A minibinder against an AsnC family transcriptional regulator

The surface that this binder covers on its target, an AsnC family transcriptional regulator from Pseudomonadota, has two parts. One is a beta strand whose backbone is available for hydrogen bonding. The other is a neighbouring helical stretch that presents a mixture of charged and hydrophobic side chains. The structures and effects described here all come from a structural model, and however plausible, they are predictions that no measurement has checked.

The target sequence is: MIERTVALLSTQKLGLSMTVFVEVKLSGHGRRYLAEFEEAIIGHPEVLECYTMAGGMDFMLKVVAQDIASYERFLRDHLLQLPHVHEAHSNIAMSTVKRTTELPLD

The starting binder, 88 residues long, is: SVVSPKEAVARIRAAMEEAAKDKGKRTVTANVTFILRRKDLGEYGDLLLDLLNEFIEDGGYNLLLNIIRTKLTPDIVKIEIKITMIKQ

Here is the predicted structure of the unmutated complex.
């Protein structure tokens, strides 16, 4: 918990950026479906990493955004319009930026 | 049925306010499901940002969001959101 909180705060300070890990499920499973998604994802600089998954989801993406509002616009304009996207699962942590006032003064 | 961005965020606010009534717990959750038009995600996102910042800054919470989005049609998205609210 503490180590993840510190890392999240540092990312926010360096660019007011948020990192989201997104699992994506496509509507079909043929090789063509995967290849079309893979080709399309390359053109999106917001997506830093893309991994194929074993199991119920097809891809894991590492996406950066300035804040949740800009992430929602990325979903509207890009992610949900990529070929064959059916589901997107996101995990996001948000915290208070004034945590430094809680440091011990002794 | 499809809701407006304002109605979606109002539902999230109501769920978060209801969860916050349990003052005996440090960690509580709010769960909401709704359907939006994809084109409305921008306005939804702006309103959501304001709401979440209010709970962080004024409410004193850290938040963890688990969101499942299902594309029902090219223009319609079902959203299932779980907000874990952790008091500092």
């Amino acid at each position: 918990m503490i180590e993840r909180t510190v890392a999240l705060l540092s990312t926010q300070k360096l660019g007011l950026s948020m990192t989201v890990f997104v699992e994506v499920k496509l509507s079909g499973h043929g090789r063509r479906y995967l290849a079309e998604f893979e080709e399309a994802i390359i053109g999106h600089p917001e997506v830093l990493e893309c991994y194929t998954m074993a199991g119920g989801m097809d891809f894991m993406l590492k996406v950066v955004a300035q804040d949740i509002a800009s992430y929602e616009r990325f979903l509207r304009d890009h992610l949900l319009q990529l070929p064959h996207v059916h589901e997107a699962h996101s995990n996001i942590a948000m915290s208070t930026v004034k945590r430094t006032t809680e440091l011990p003064l002794d | 049925s499809v809701v407006s961005p304002k109605e979606a965020v109002a539902r999230i606010r109501a769920a978060m306010e209801e969860a916050a009534k349990d003052k005996g717990k440090r960690t509580v959750t709010a769960n909401v499901t709704f359907i939006l038009r994809r084109k409305d995600l921008g306005e939804y996102g702006d309103l959501l940002l304001d709401l979440l910042n209010e709970f962080i800054e004024d409410g004193g919470y850290n938040l963890l969001l688990n969101i499942i989005r299902t594309k029902l049609t090219p223009d319609i998205v079902k959203i299932e959101i779980k907000i874990t609210m952790i008091k500092q």

The binder lays its second strand alongside the target's, so that binder Leu63, Leu65, Ile67, Arg69 and Lys71 make backbone hydrogen bonds with target Met94, Ile92, Ser90, Ala88 and His86, respectively. Its second helix covers the helical stretch, where binder Asp46 forms a salt bridge with target Arg73. Each round makes one mutation in the binder and compares the result with the baseline, the best design up to that point.

The first round tests L65W, in the second strand, and predicted binding is far worse than that of the baseline. Binder Leu65 pairs through its backbone with target Ile92, whereas the tryptophan variant cannot be placed on the target with confidence. Tryptophan offers the same backbone groups, so the likely difficulty is fitting its large indole ring between the two proteins. Leucine stays.

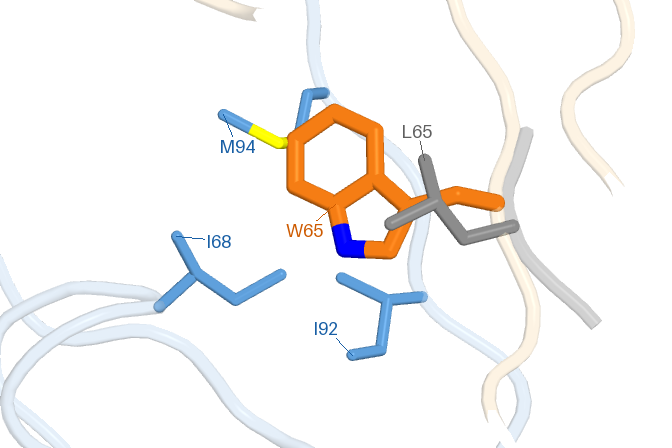
L65W is overlaid on the earlier design's pose, with the old side chain in gray, the new one in orange, and target Ile68, Ile92 and Met94 in blue. In every panel, a dashed line is a polar contact in that particular model; some don't hold up in repeat predictions, and the text doesn't count them.

With G59K applied near the end of the second helix, binding is expected to be greatly reduced. Binder Gly59 has no steady contact with the target, and the variant has no reliable bound arrangement, so contacts do not explain the loss. Glycine can adopt backbone angles that are costly for other residues, and the binder may need that freedom to turn from helix into strand. The mutation is dropped.

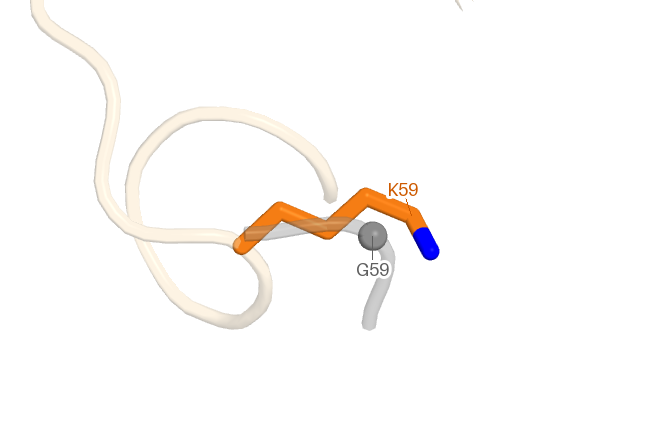
The site of G59K is shown on the binder, with no target residue near enough to be drawn.

After L41E, in the second helix, the tentative prediction is much weaker binding. Binder Leu41 rests against target Leu75 and Arg76, and with glutamate the model no longer settles on a complex. A nearby arginine might seem to invite an acid, but its long hydrocarbon stem is also a surface for nonpolar contact. Glutamate probably gives up that contact and puts a charge where water has poor access. The starting design remains the baseline.

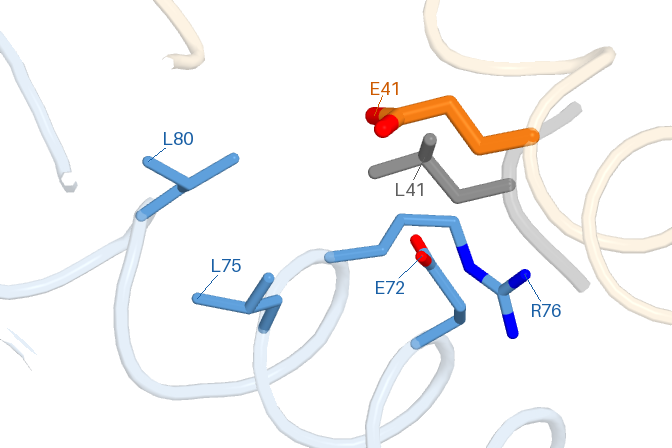
L41E is shown with target Glu72, Leu75, Arg76 and Leu80.

According to the model, T70K, in the second strand, probably raises affinity for the target. Threonine and lysine both lie against target Glu87. Elsewhere, binder Leu65 gains contact with target Met94, while binder Asn62 loses contact with target Ser95. A longer, positively charged side chain plausibly suits the acidic neighbour, although no salt bridge is seen. T70K enters the baseline.

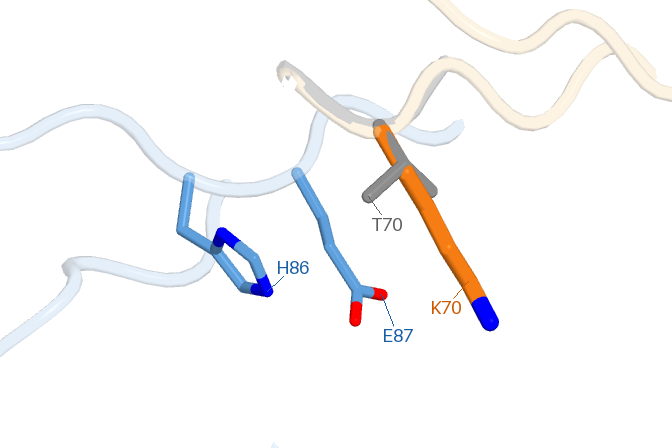
T70K is shown beside target His86 and Glu87.

The mutation L49N, in the second helix, reads as a predicted gain for binding. Binder Leu49 sits against target Asp67, Ile68 and Ala69, which the asparagine only grazes. Binder Leu48 now reaches target Ile68, and binder Asn62 regains target Ser95. Against this, binder Leu41 loses target Leu75, and binder Arg69 loses a hydrogen bond to target Ser90. These exchanges give no clear explanation, though a polar amide may be more comfortable than leucine beside the target's aspartate. L49N is carried forward with T70K.

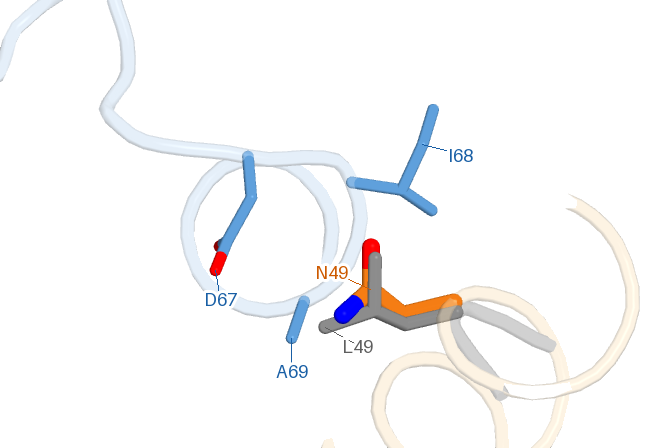
L49N is shown with target Asp67, Ile68 and Ala69.

Modelled binding after L64V, in the second strand, moves neither up nor down to any real degree. Binder Leu64 contacts target Ala93, while the shorter valine only brushes that residue and target Ile92. The leucine's contact appears to contribute little, or else valine's preference for strands makes up for it. The baseline keeps leucine.

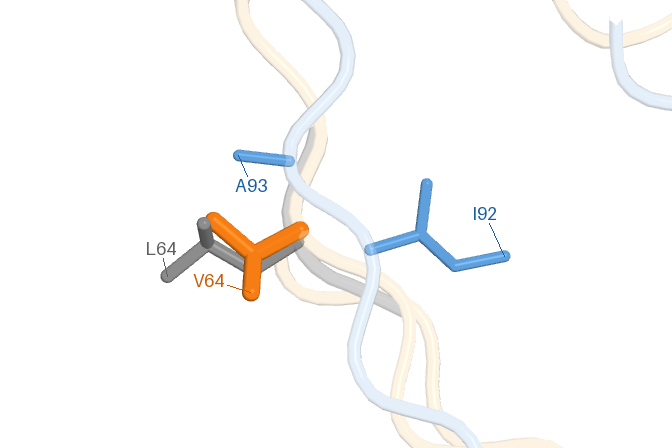
L64V is shown next to target Ile92 and Ala93.

Predicted binding after N62T, earlier in the same strand, is on par with that of the baseline. Binder Asn62 lies against target Ser95, and threonine scarcely reaches it. This contact has already disappeared in one improved design and returned in another, which suggests that it is peripheral. The mutation is not adopted.

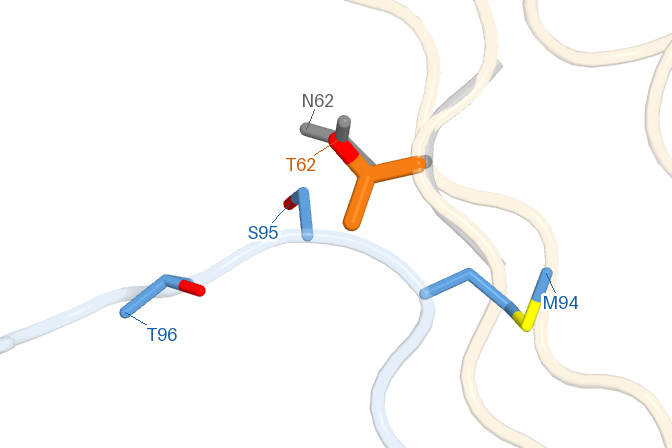
N62T is shown with target Met94, Ser95 and Thr96.

With L65Y in the second strand, computed binding is reduced. Tyrosine preserves both the backbone hydrogen bond and the side-chain contact with target Ile92, but it loses the leucine's contact with target Met94, which binder Leu63 takes up. The loss is less severe than with tryptophan, as would be expected if the site accommodates aromatic rings poorly and the larger ring worse. Leucine is retained.

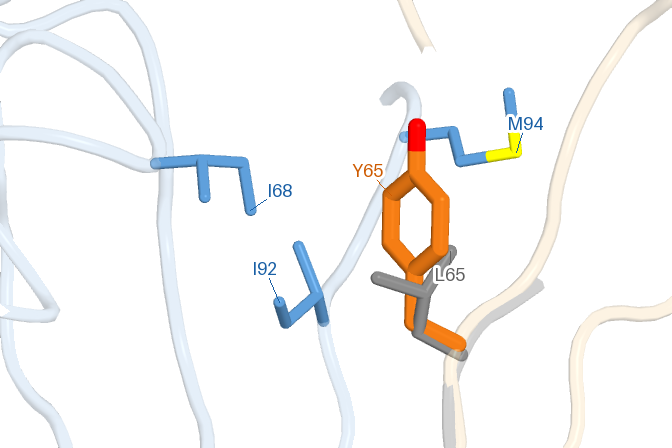
L65Y is shown among target Ile68, Ile92 and Met94.

For I67K, in the middle of the second strand, the provisional prediction is a large drop in binding. Binder Ile67 makes a backbone hydrogen bond with target Ser90, and the lysine variant finds no dependable position on the target. Side chains alternate between the faces of a strand, so this one points the same way as binder Leu65. A charge on that face is probably costly to shield from water, and lysine also lacks the branching that favors a strand. The baseline is unchanged.

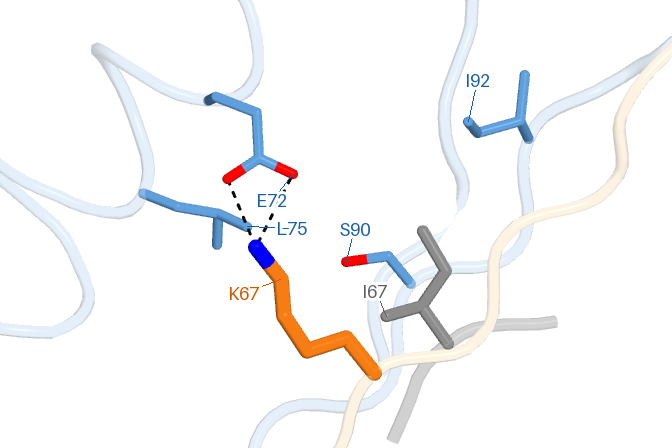
I67K is shown with target Glu72, Leu75, Ser90 and Ile92.

In the model, L48F, in the second helix, probably leaves affinity about where it is. Phenylalanine leans on target Ile68 just as leucine does. Binder Asn49 gains contact with that same residue, while binder Leu65 loses target Met94. The position seems to accept either hydrophobic side chain without rewarding the extra bulk, and leucine stays.

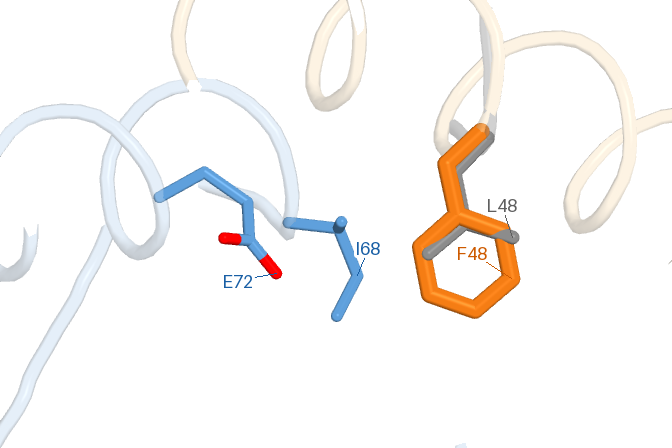
L48F is shown beside target Ile68 and Glu72.

The mutation K39R, also in the second helix, appears neutral for predicted binding. Both lysine and arginine make only glancing contact with target Arg76. The exchange preserves the charge and creates no new interaction, which is consistent with a position at the margin of the interface. It is not carried forward.

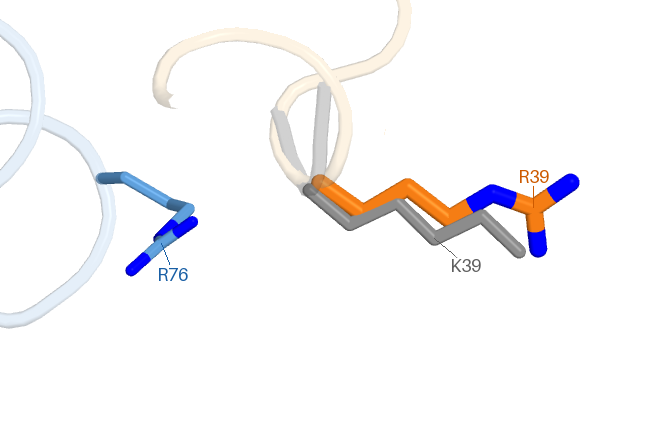
K39R is shown near target Arg76.

Relative to the baseline, modelled binding after I67Y moves sharply downward. The backbone pairing of binder Ile67 with target Ser90 gives way to a complex too uncertain to interpret. Tyrosine is uncharged, so charge alone cannot account for the results at this strand position. Both tyrosine and lysine are longer than isoleucine and end in polar groups, suggesting a need for a compact, nonpolar side chain. Isoleucine is kept.

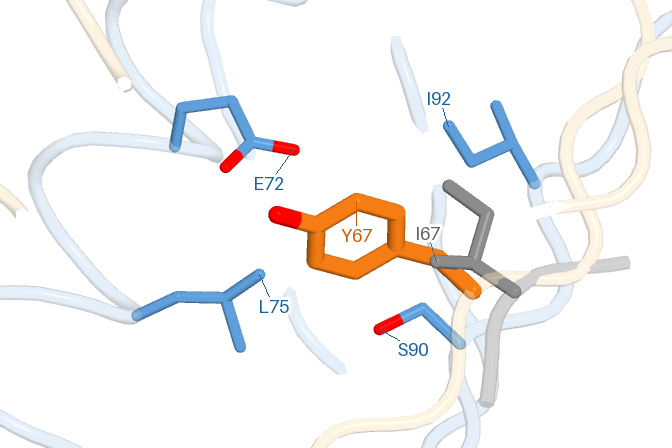
I67Y is shown with target Glu72, Leu75, Ser90 and Ile92.

Binding after R38K, in the second helix, is predicted to be far worse than that of the baseline. Binder Arg38 donates a hydrogen bond to the backbone of target Arg76 and lies against target Arg76, Leu80 and Gln81. Lysine still touches the target's Arg76 and Leu80, but loses its Gln81 and the hydrogen bond. Farther away, binder Asn49 settles against target Asp67, Ile68 and Ala69, while binder Leu52 and Asn62 lose target Met94 and Ser95, respectively. Since the charge is conserved, the reach and hydrogen-bonding geometry of the guanidinium group are probably what matter. Arginine remains.

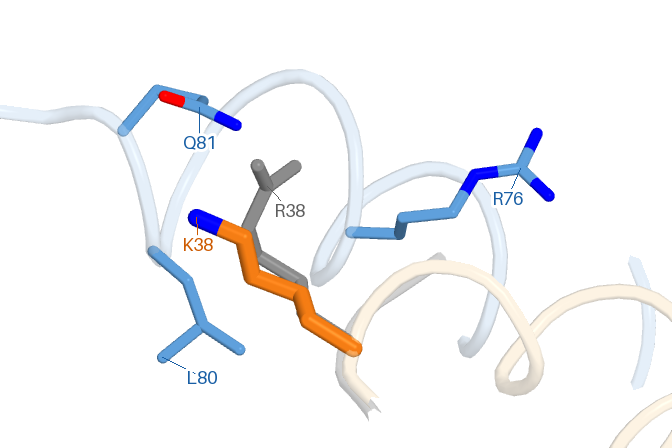
R38K is shown with target Arg76, Leu80 and Gln81.

With R38L at the same position, binding is expected to be greatly diminished. The model gives this variant no trustworthy placement. A leucine side chain cannot donate the hydrogen bond to the backbone of target Arg76, and it may be too short to reach target Leu80 and Gln81. Taken with the lysine result, this suggests that neither hydrophobic contact nor positive charge alone replaces arginine. The mutation is discarded.

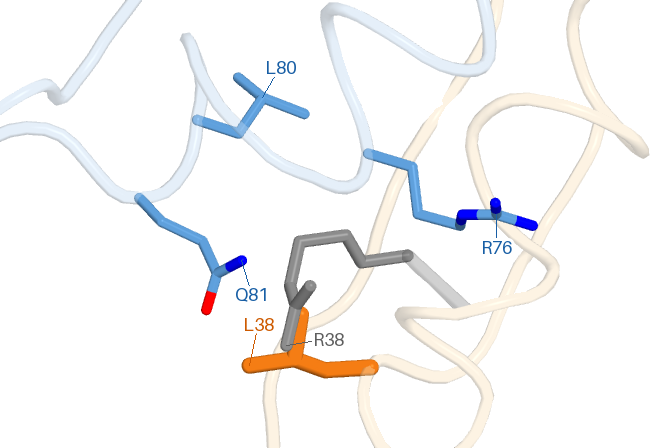
R38L is overlaid on the earlier design's pose, beside target Arg76, Leu80 and Gln81.

After L65Q, in the second strand, the tentative prediction is much poorer binding. Binder Leu65 pairs with the backbone of target Ile92 and nestles against that residue and target Met94, whereas the glutamine variant has no well-defined binding mode. Glutamine is close to leucine in size but polar. Together with the aromatic substitutions, it implies that this site selects for both moderate size and nonpolar character. The baseline again keeps leucine.

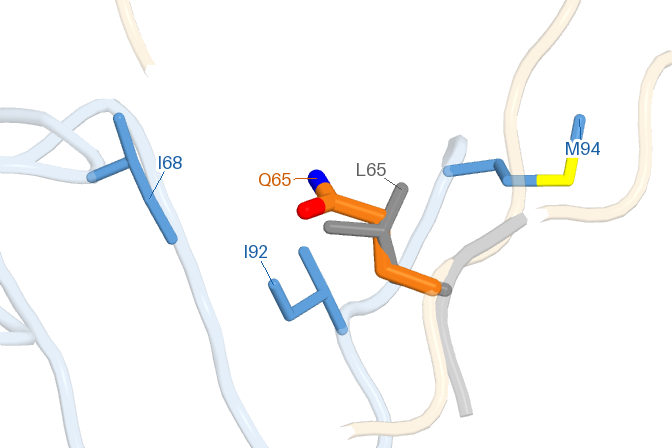
L65Q is shown with target Ile68, Ile92 and Met94.

The model indicates that R69H, in the second strand, probably boosts affinity. Binder Arg69 forms a salt bridge with target Glu72, and histidine replaces this with a hydrogen bond while keeping the contact with target Leu75 and the backbone pairing with target Ala88. Binder Asn49 gains target Asp67 and Ile68, and binder Asn62 loses target Ser95. Target Met94 now meets binder Leu63 in place of binder Leu52 and Ile56. A compact ring may satisfy the glutamate at a lower cost in flexibility and desolvation than arginine, although the shifts elsewhere could also contribute. R69H joins T70K and L49N in the baseline.

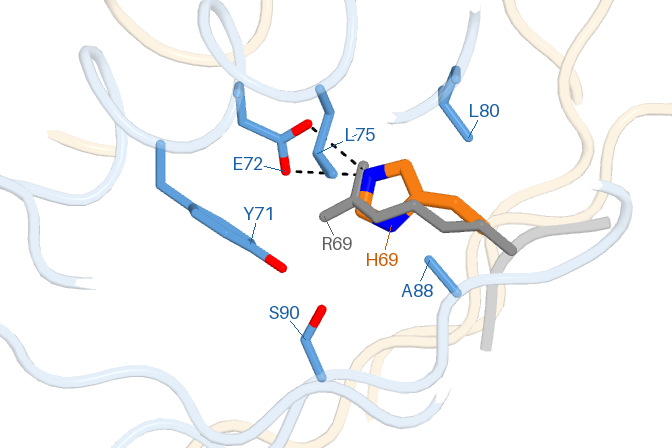
R69H is shown among target Tyr71, Glu72, Leu75, Leu80, Ala88 and Ser90.

The mutation I56E, in the second helix, amounts to little change in predicted binding. In this baseline, binder Ile56 only skims target Met94, and glutamate does the same, while binder Leu63 loses its contact with that methionine. Unlike binder position 41, this site tolerates an acid, presumably because the charge can remain in water. The mutation is not retained.

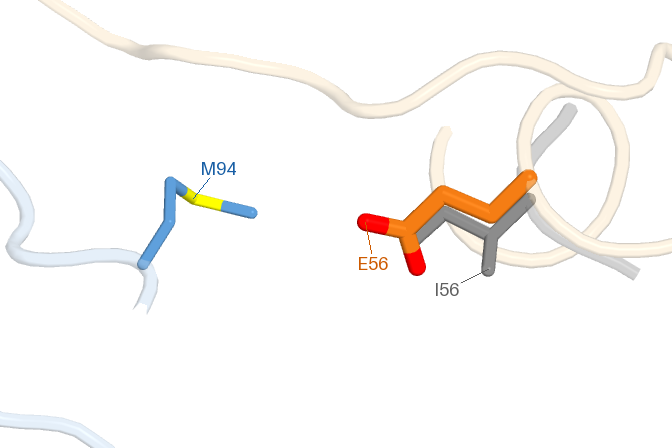
I56E is shown near target Met94.

Computed binding after K70R, in the second strand, stays about level with the baseline. Binder Lys70 by now lies against both His86 and Glu87 of the target, and arginine keeps these contacts while adding a salt bridge to the glutamate. Binder Leu63 loses target Met94. An exposed salt bridge competes with water and often yields little, which may be why the two long, basic side chains serve about equally. Lysine stays.

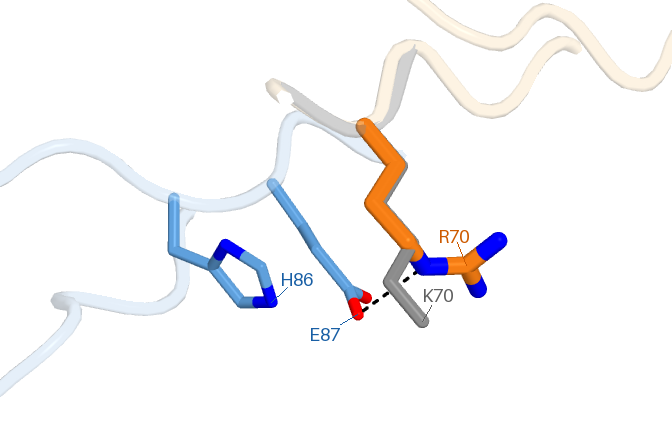
K70R is shown beside target His86 and Glu87.

The best design overall carries L49N, R69H and K70 from the T70K mutation. It is predicted to bind far better than the starting design, and its interface is modelled with confidence.

Its sequence is: SVVSPKEAVARIRAAMEEAAKDKGKRTVTANVTFILRRKDLGEYGDLLNDLLNEFIEDGGYNLLLNIIHKKLTPDIVKIEIKITMIKQ

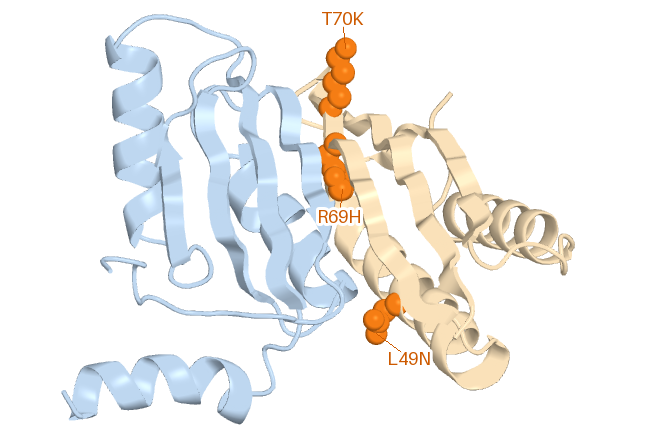
The whole final complex is shown with the target in pale blue, the binder in pale orange, and the side chains changed by L49N, R69H and T70K as orange spheres.

The predictions favor a binder that pairs a strand with the target's His86 to Ile92 segment, through binder positions 65, 67, 69 and 71, and covers the adjacent helical surface with a helix. On the strand, they favor moderately sized aliphatic side chains at binder Leu65 and Ile67, histidine at 69 to hydrogen bond with target Glu72, and lysine or arginine at 70 beside target Glu87. On the helix, they favor binder Arg38 reaching the backbone of target Arg76, nonpolar Leu41 beside it, leucine or phenylalanine at 48 against target Ile68, and asparagine over leucine at 49. Binder Asp46, Asn66 and Lys71 also make polar contacts in the final design, though no mutation tests their importance.

The changes that the predictions advise against are aromatic, polar or charged replacements on the nonpolar patch formed by binder positions 65 and 67, an acid at 41, and the loss of arginine at 38, even to lysine. Binder Gly59 is also best preserved, although it has no steady contact with the target. The substitutions tried at binder positions 39, 56, 62 and 64 make little predicted difference, which suggests more freedom of choice at these margins of the interface.